Scientist: Which surface of the target does this nanobody cover?

Colleague: A helix, neighboring strands and nearby loops of an iron-sulfur cluster assembly accessory protein from a Gammaproteobacteria bacterium. The structures and binding effects here are plausible, but all are computed rather than measured.

Scientist: The target is MLTITADAAAFIRQSAEQGNAQGLSLRVAAQRKESGEIEYAIGFDEATDDDIEFKTADVKVIVSPVYADLLQNCVMDYAEITPGERRIIFMNPNDPAYVPPTNVSGDVPQK

The starting nanobody, numbered sequentially rather than by an antibody scheme, is QVQLVESGGGLVQPGRSLRLSCAASGYTLSFSSLAWYRQAPGKQRELVASIYVRGSTSYADSVKGRFTISRDNGKNTVYLQMNSLKPEDTAVYYCNVILEDYWGQGTQVTVSS

The first variant is V53→I/I98→M. In CDR2, V53 lies against target G43 and D45 and hydrogen-bonds to F44, backbone to backbone. In CDR3, I98 touches target S15 and F44. What happens?

Colleague: The pair is expected to help and becomes the reference. I53 keeps those contacts and adds packing on target R27 and F44, while M98 trades S15 for G19. Either substitution could be responsible.

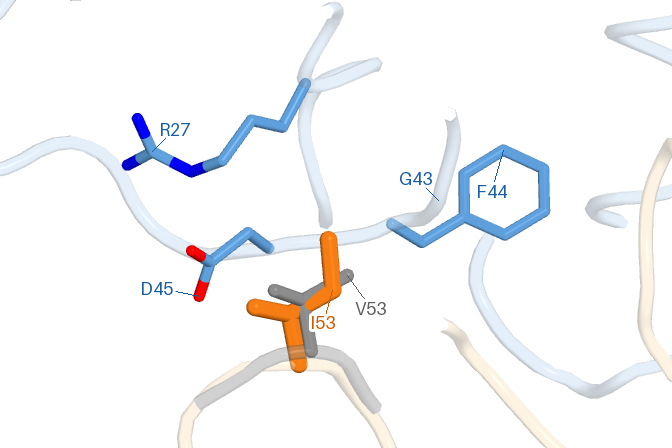
V53→I beside target R27, G43, F44 and D45, with the old side chain gray, the new orange and the target blue. Dashes in these pictures mark polar contacts in a single prediction; only those that persist from model to model count as bonds in the text.

Scientist: And Y27→R/I53→L? Binder Y27, in CDR1, has no steady contact, while I53 covers target R27 and G43 through D45.

Colleague: That is expected to hurt. The new arginine makes no lasting contact, and L53 keeps isoleucine's partners, so the contacts don't explain the loss.

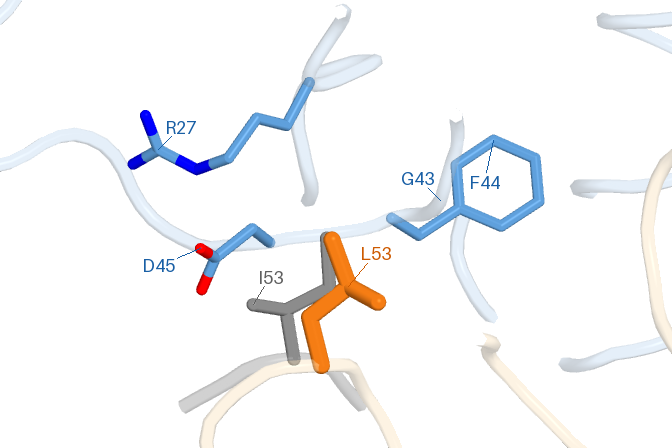
I53→L with target R27, G43, F44 and D45.

Scientist: In CDR3, L99 nestles among target I12, S15, I42, G43 and F44. What does L99→G do?

Colleague: It is expected to hurt badly. Glycine only grazes this largely hydrophobic pocket, probably leaving it unfilled.

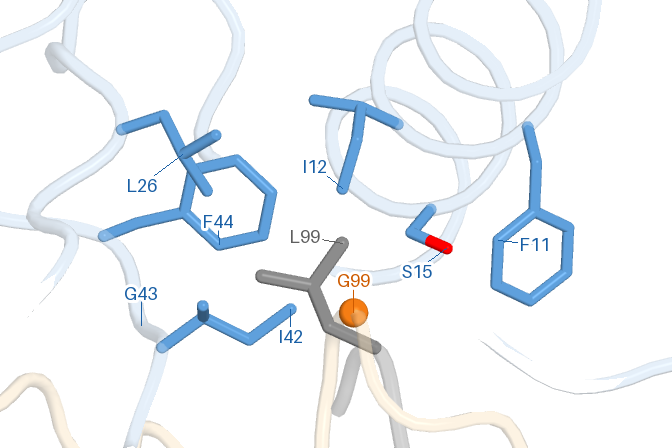
L99→G amid target I12, S15, I42 and F44.

Scientist: What about L99→M in that pocket?

Colleague: Methionine is expected to hurt, though less. It keeps leucine's contacts and reaches target L26 too, but its flexible, unbranched chain may fit less snugly.

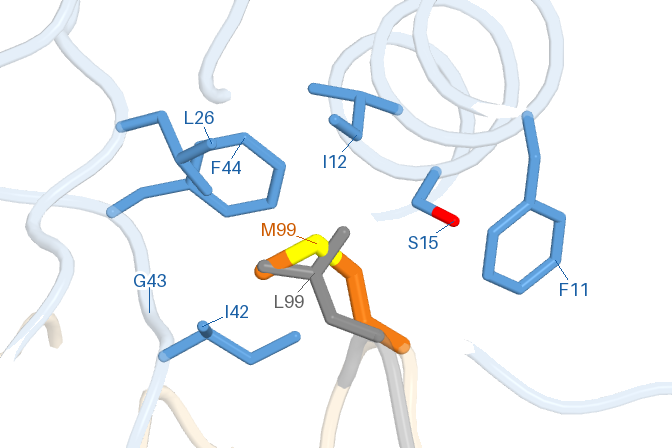
L99→M near target I12, L26, I42 and F44.

Scientist: Take Y52→R/L99→F. Besides L99's pocket, this involves CDR2's Y52, which hydrogen-bonds to the backbone of target G19 and N20 and rests on A21, L24 and F44.

Colleague: Together they are expected to hurt severely. No reliable binding pose emerges, and this variant can't apportion the blame.

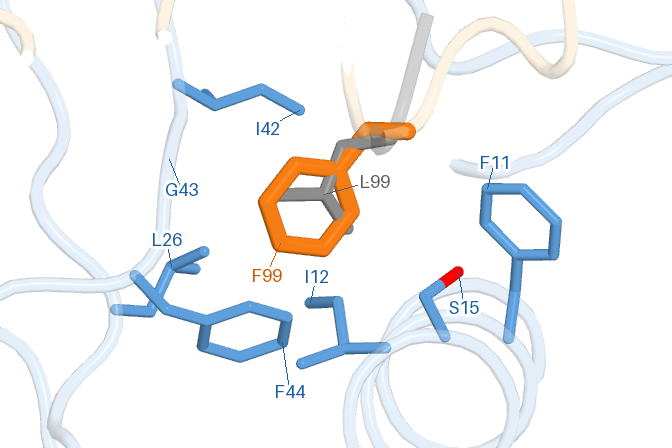
L99→F, from the paired variant, with target I12, I42 and F44.

Scientist: And L99→F alone, replacing the leucine against target I42 and F44?

Colleague: By itself it is expected to hurt greatly, again without a dependable pose. The ring is probably too bulky for the pocket. Arginine's effect at binder position 52 remains unknown.

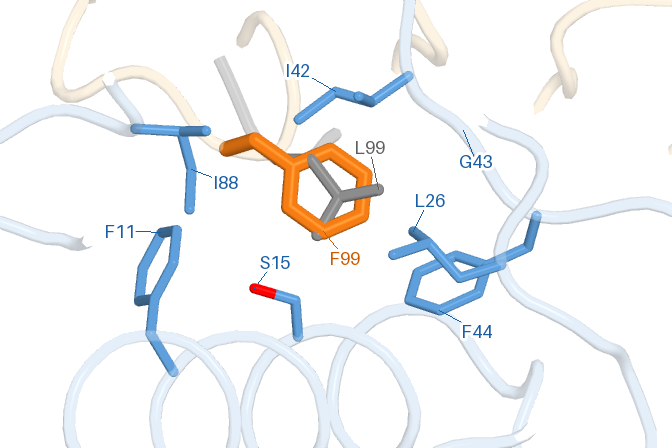
L99→F near target F11, L26, I42 and F44.

Scientist: How about S50→T/Y102→L? CDR2's S50 hydrogen-bonds to the backbone of target G19, and CDR3's Y102 leans on target R87.

Colleague: This combination is expected to hurt considerably. T50 keeps its bond, but L102 loses R87. Binder L99 gains target F11, while Y52 loses its bond to G19, I53 its packing on F44, and R54 its contact with T48. The interface seems to shift, through either substitution or both.

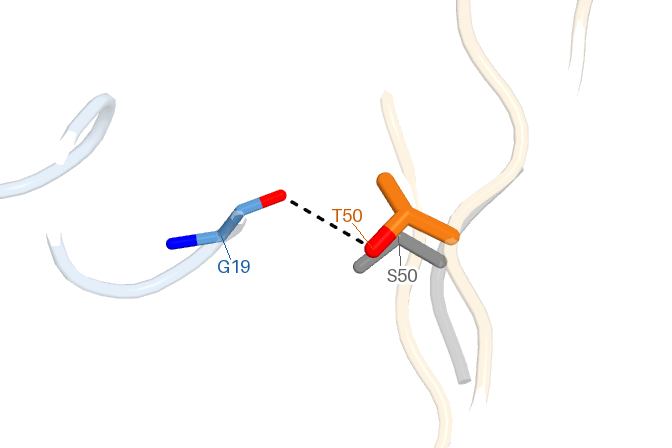
S50→T beside target G19.

Scientist: Next is R54→S in CDR2. The arginine touches target T48 and forms a salt bridge with D45, close to target R27.

Colleague: Serine is expected to help, and this becomes the reference. A backbone hydrogen bond to D45 replaces the old contacts. Removing a positive charge near R27 may outweigh losing the salt bridge.

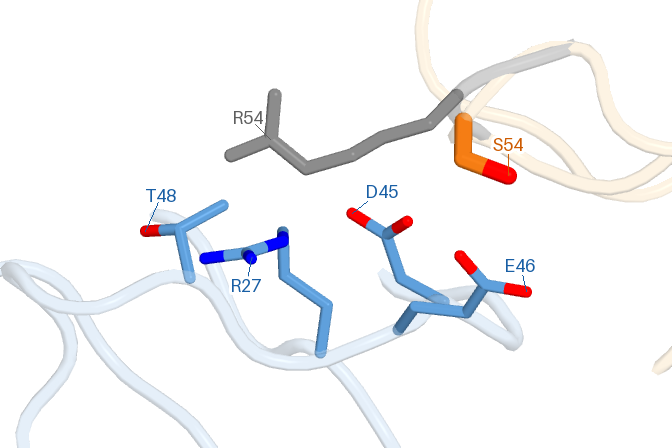
R54→S among target R27, D45, E46 and T48.

Scientist: What if S50→H replaces the serine bonded to target G19?

Colleague: Expect it to hurt a great deal. Histidine only brushes G19, A21 and F44. Binder S33 gains target G43, but Y37 loses its bond to Q18, and Y52 loses both its G19 bond and its A21 contact. The ring likely crowds a tight spot.

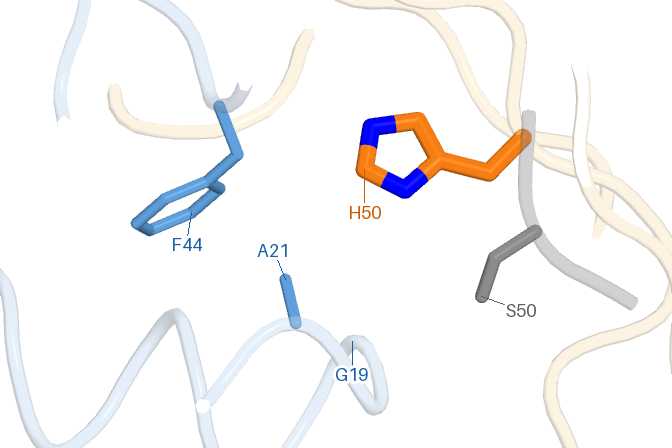
S50→H near target G19, A21 and F44.

Scientist: With S54 present, how does L99→G fare? Leucine still fills the pocket around target I42 and F44.

Colleague: It is again expected to hurt badly. Glycine scarcely touches the pocket, and binder Y52 comes off F44. Binder E100 gains target I42, apparently little compensation for the cavity.

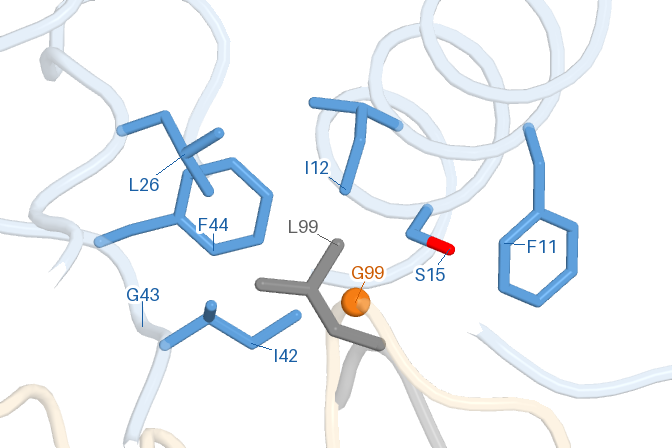
L99→G amid target F11, I12, I42 and F44.

Scientist: Consider L99→Y/D101→L, changing the pocket leucine and a CDR3 aspartate that just grazes target R87.

Colleague: These are expected to hurt sharply, and no convincing pose results. An oversized ring would echo phenylalanine, but D101→L may contribute.

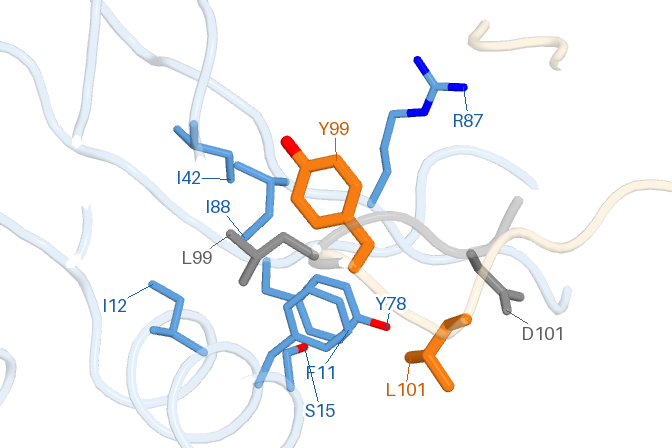
L99→Y/D101→L with target F11, I42, Y78 and R87.

Scientist: And L99→I, an isomer of the leucine touching target I12, S15 and I42 through F44?

Colleague: Isoleucine is expected to help, giving a new reference. It keeps I42, G43 and F44 but gives up I12 and S15, while binder E100 gains I42. With fewer partners for I99, the benefit may come from shape: branching nearer the backbone could seat the loop better against the strand.

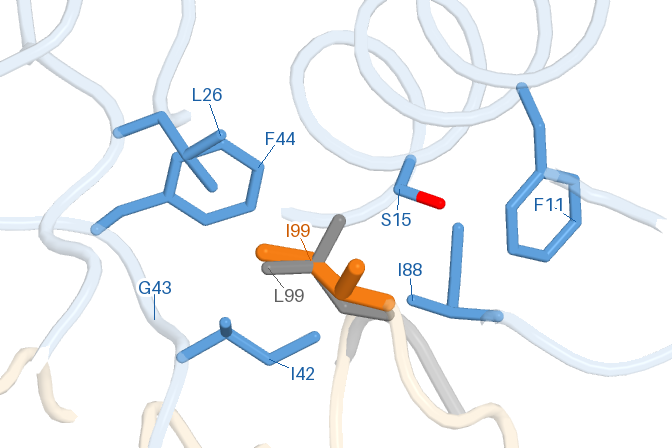
L99→I near target S15, I42, G43 and F44.

Scientist: What about Y52→F/M98→F? Y52 bonds to target G19 and N20, and M98 touches G19 and F44.

Colleague: The two are expected to hurt heavily, leaving no trustworthy pose. F52 lacks tyrosine's hydrogen-bonding hydroxyl, and F98 adds rigid bulk. Either could matter.

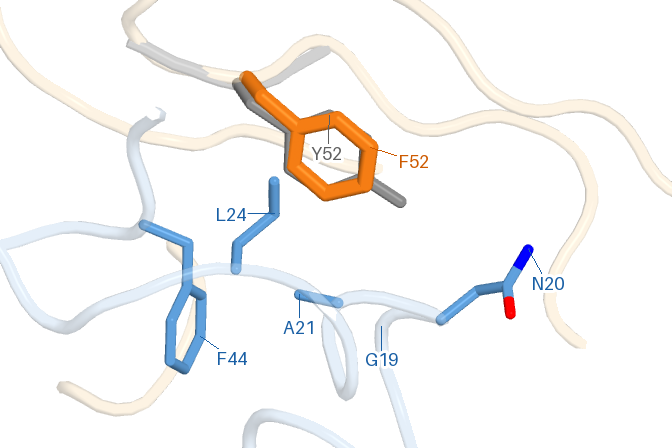
Y52→F, laid onto the earlier design's pose, with target G19, N20, A21, L24 and F44.

Scientist: In CDR1, S33 touches target F44 and hydrogen-bonds to its backbone. What comes of S33→L?

Colleague: Leucine is expected to hurt substantially, and the complex can't be modelled with confidence. Its side chain can't make that bond and probably lacks room.

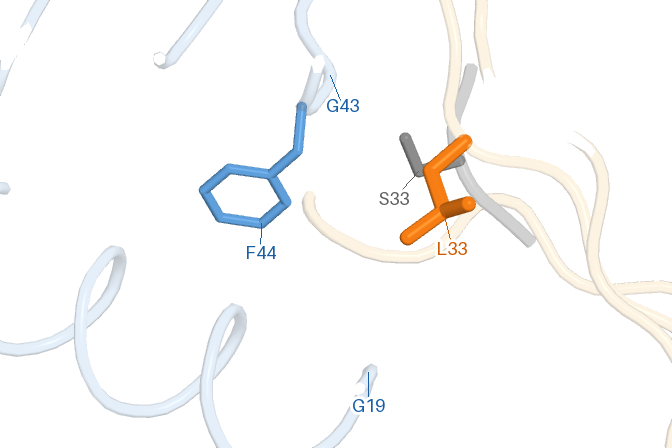
S33→L beside target G19, G43 and F44.

Scientist: And Y102→Q, replacing the ring against target R87?

Colleague: That substitution is expected to hurt. Glutamine hardly reaches R87, suggesting that a broad aromatic face suits the arginine better.

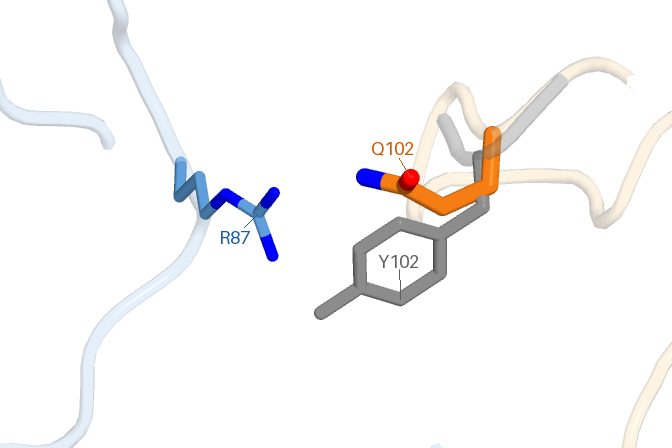
Y102→Q beside target R87.

Scientist: How does S32→R do? This CDR1 serine only skims target I42.

Colleague: It is expected to make little difference, so the reference stays. Arginine bonds to the backbone of target Y40 and touches A41, but immobilizing a long side chain may offset those gains.

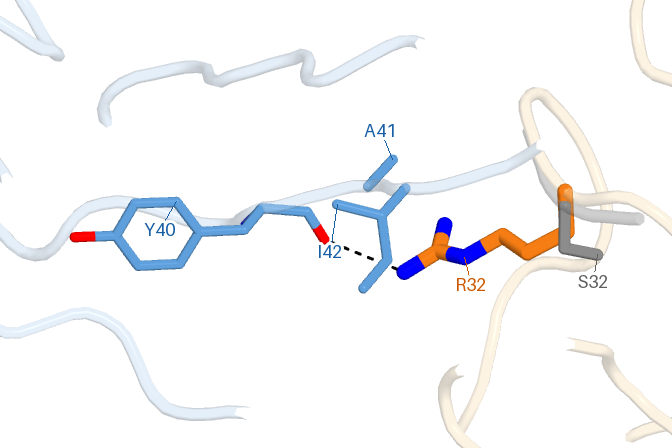
S32→R with target Y40, A41 and I42.

Scientist: Which design comes out best overall?

Colleague: The one carrying V53→I/R54→S/I98→M/L99→I, predicted to bind far better than the start, with a confidently modelled interface. Its sequence is QVQLVESGGGLVQPGRSLRLSCAASGYTLSFSSLAWYRQAPGKQRELVASIYISGSTSYADSVKGRFTISRDNGKNTVYLQMNSLKPEDTAVYYCNVMIEDYWGQGTQVTVSS

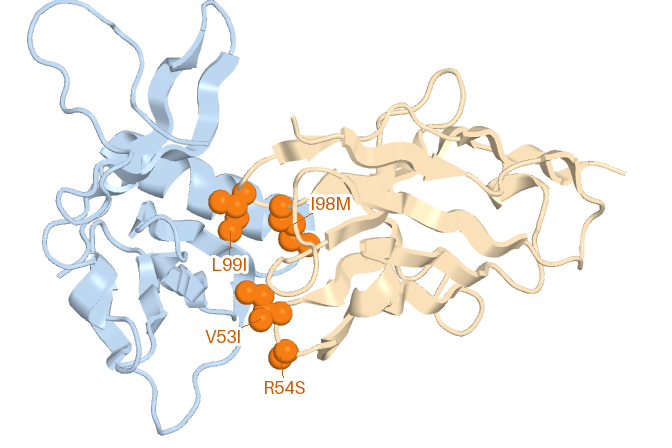
The final complex, with the target pale blue, the binder pale orange and the substituted side chains as orange spheres.

Scientist: So what does this target want from a binder?

Colleague: The predictions favor close packing around target I42 through D45, with F44 at the center, plus hydrogen bonds to the backbone from Q18 to N20. Binder position 99 does best with a compact, branched hydrophobic side chain, isoleucine ahead of leucine. I53 and M98 are favored as a pair, and position 54 prefers serine to arginine near target R27.

The models also favor small hydrogen-bonding serines at binder positions 33 and 50, and tyrosine at 102 against target R87. Y52 bridges the two patches and seems worth keeping, though it is never changed alone. The predictions argue against glycine, methionine or an aromatic ring at 99, bulk at 33 or 50, and assuming that more contacts mean a better design.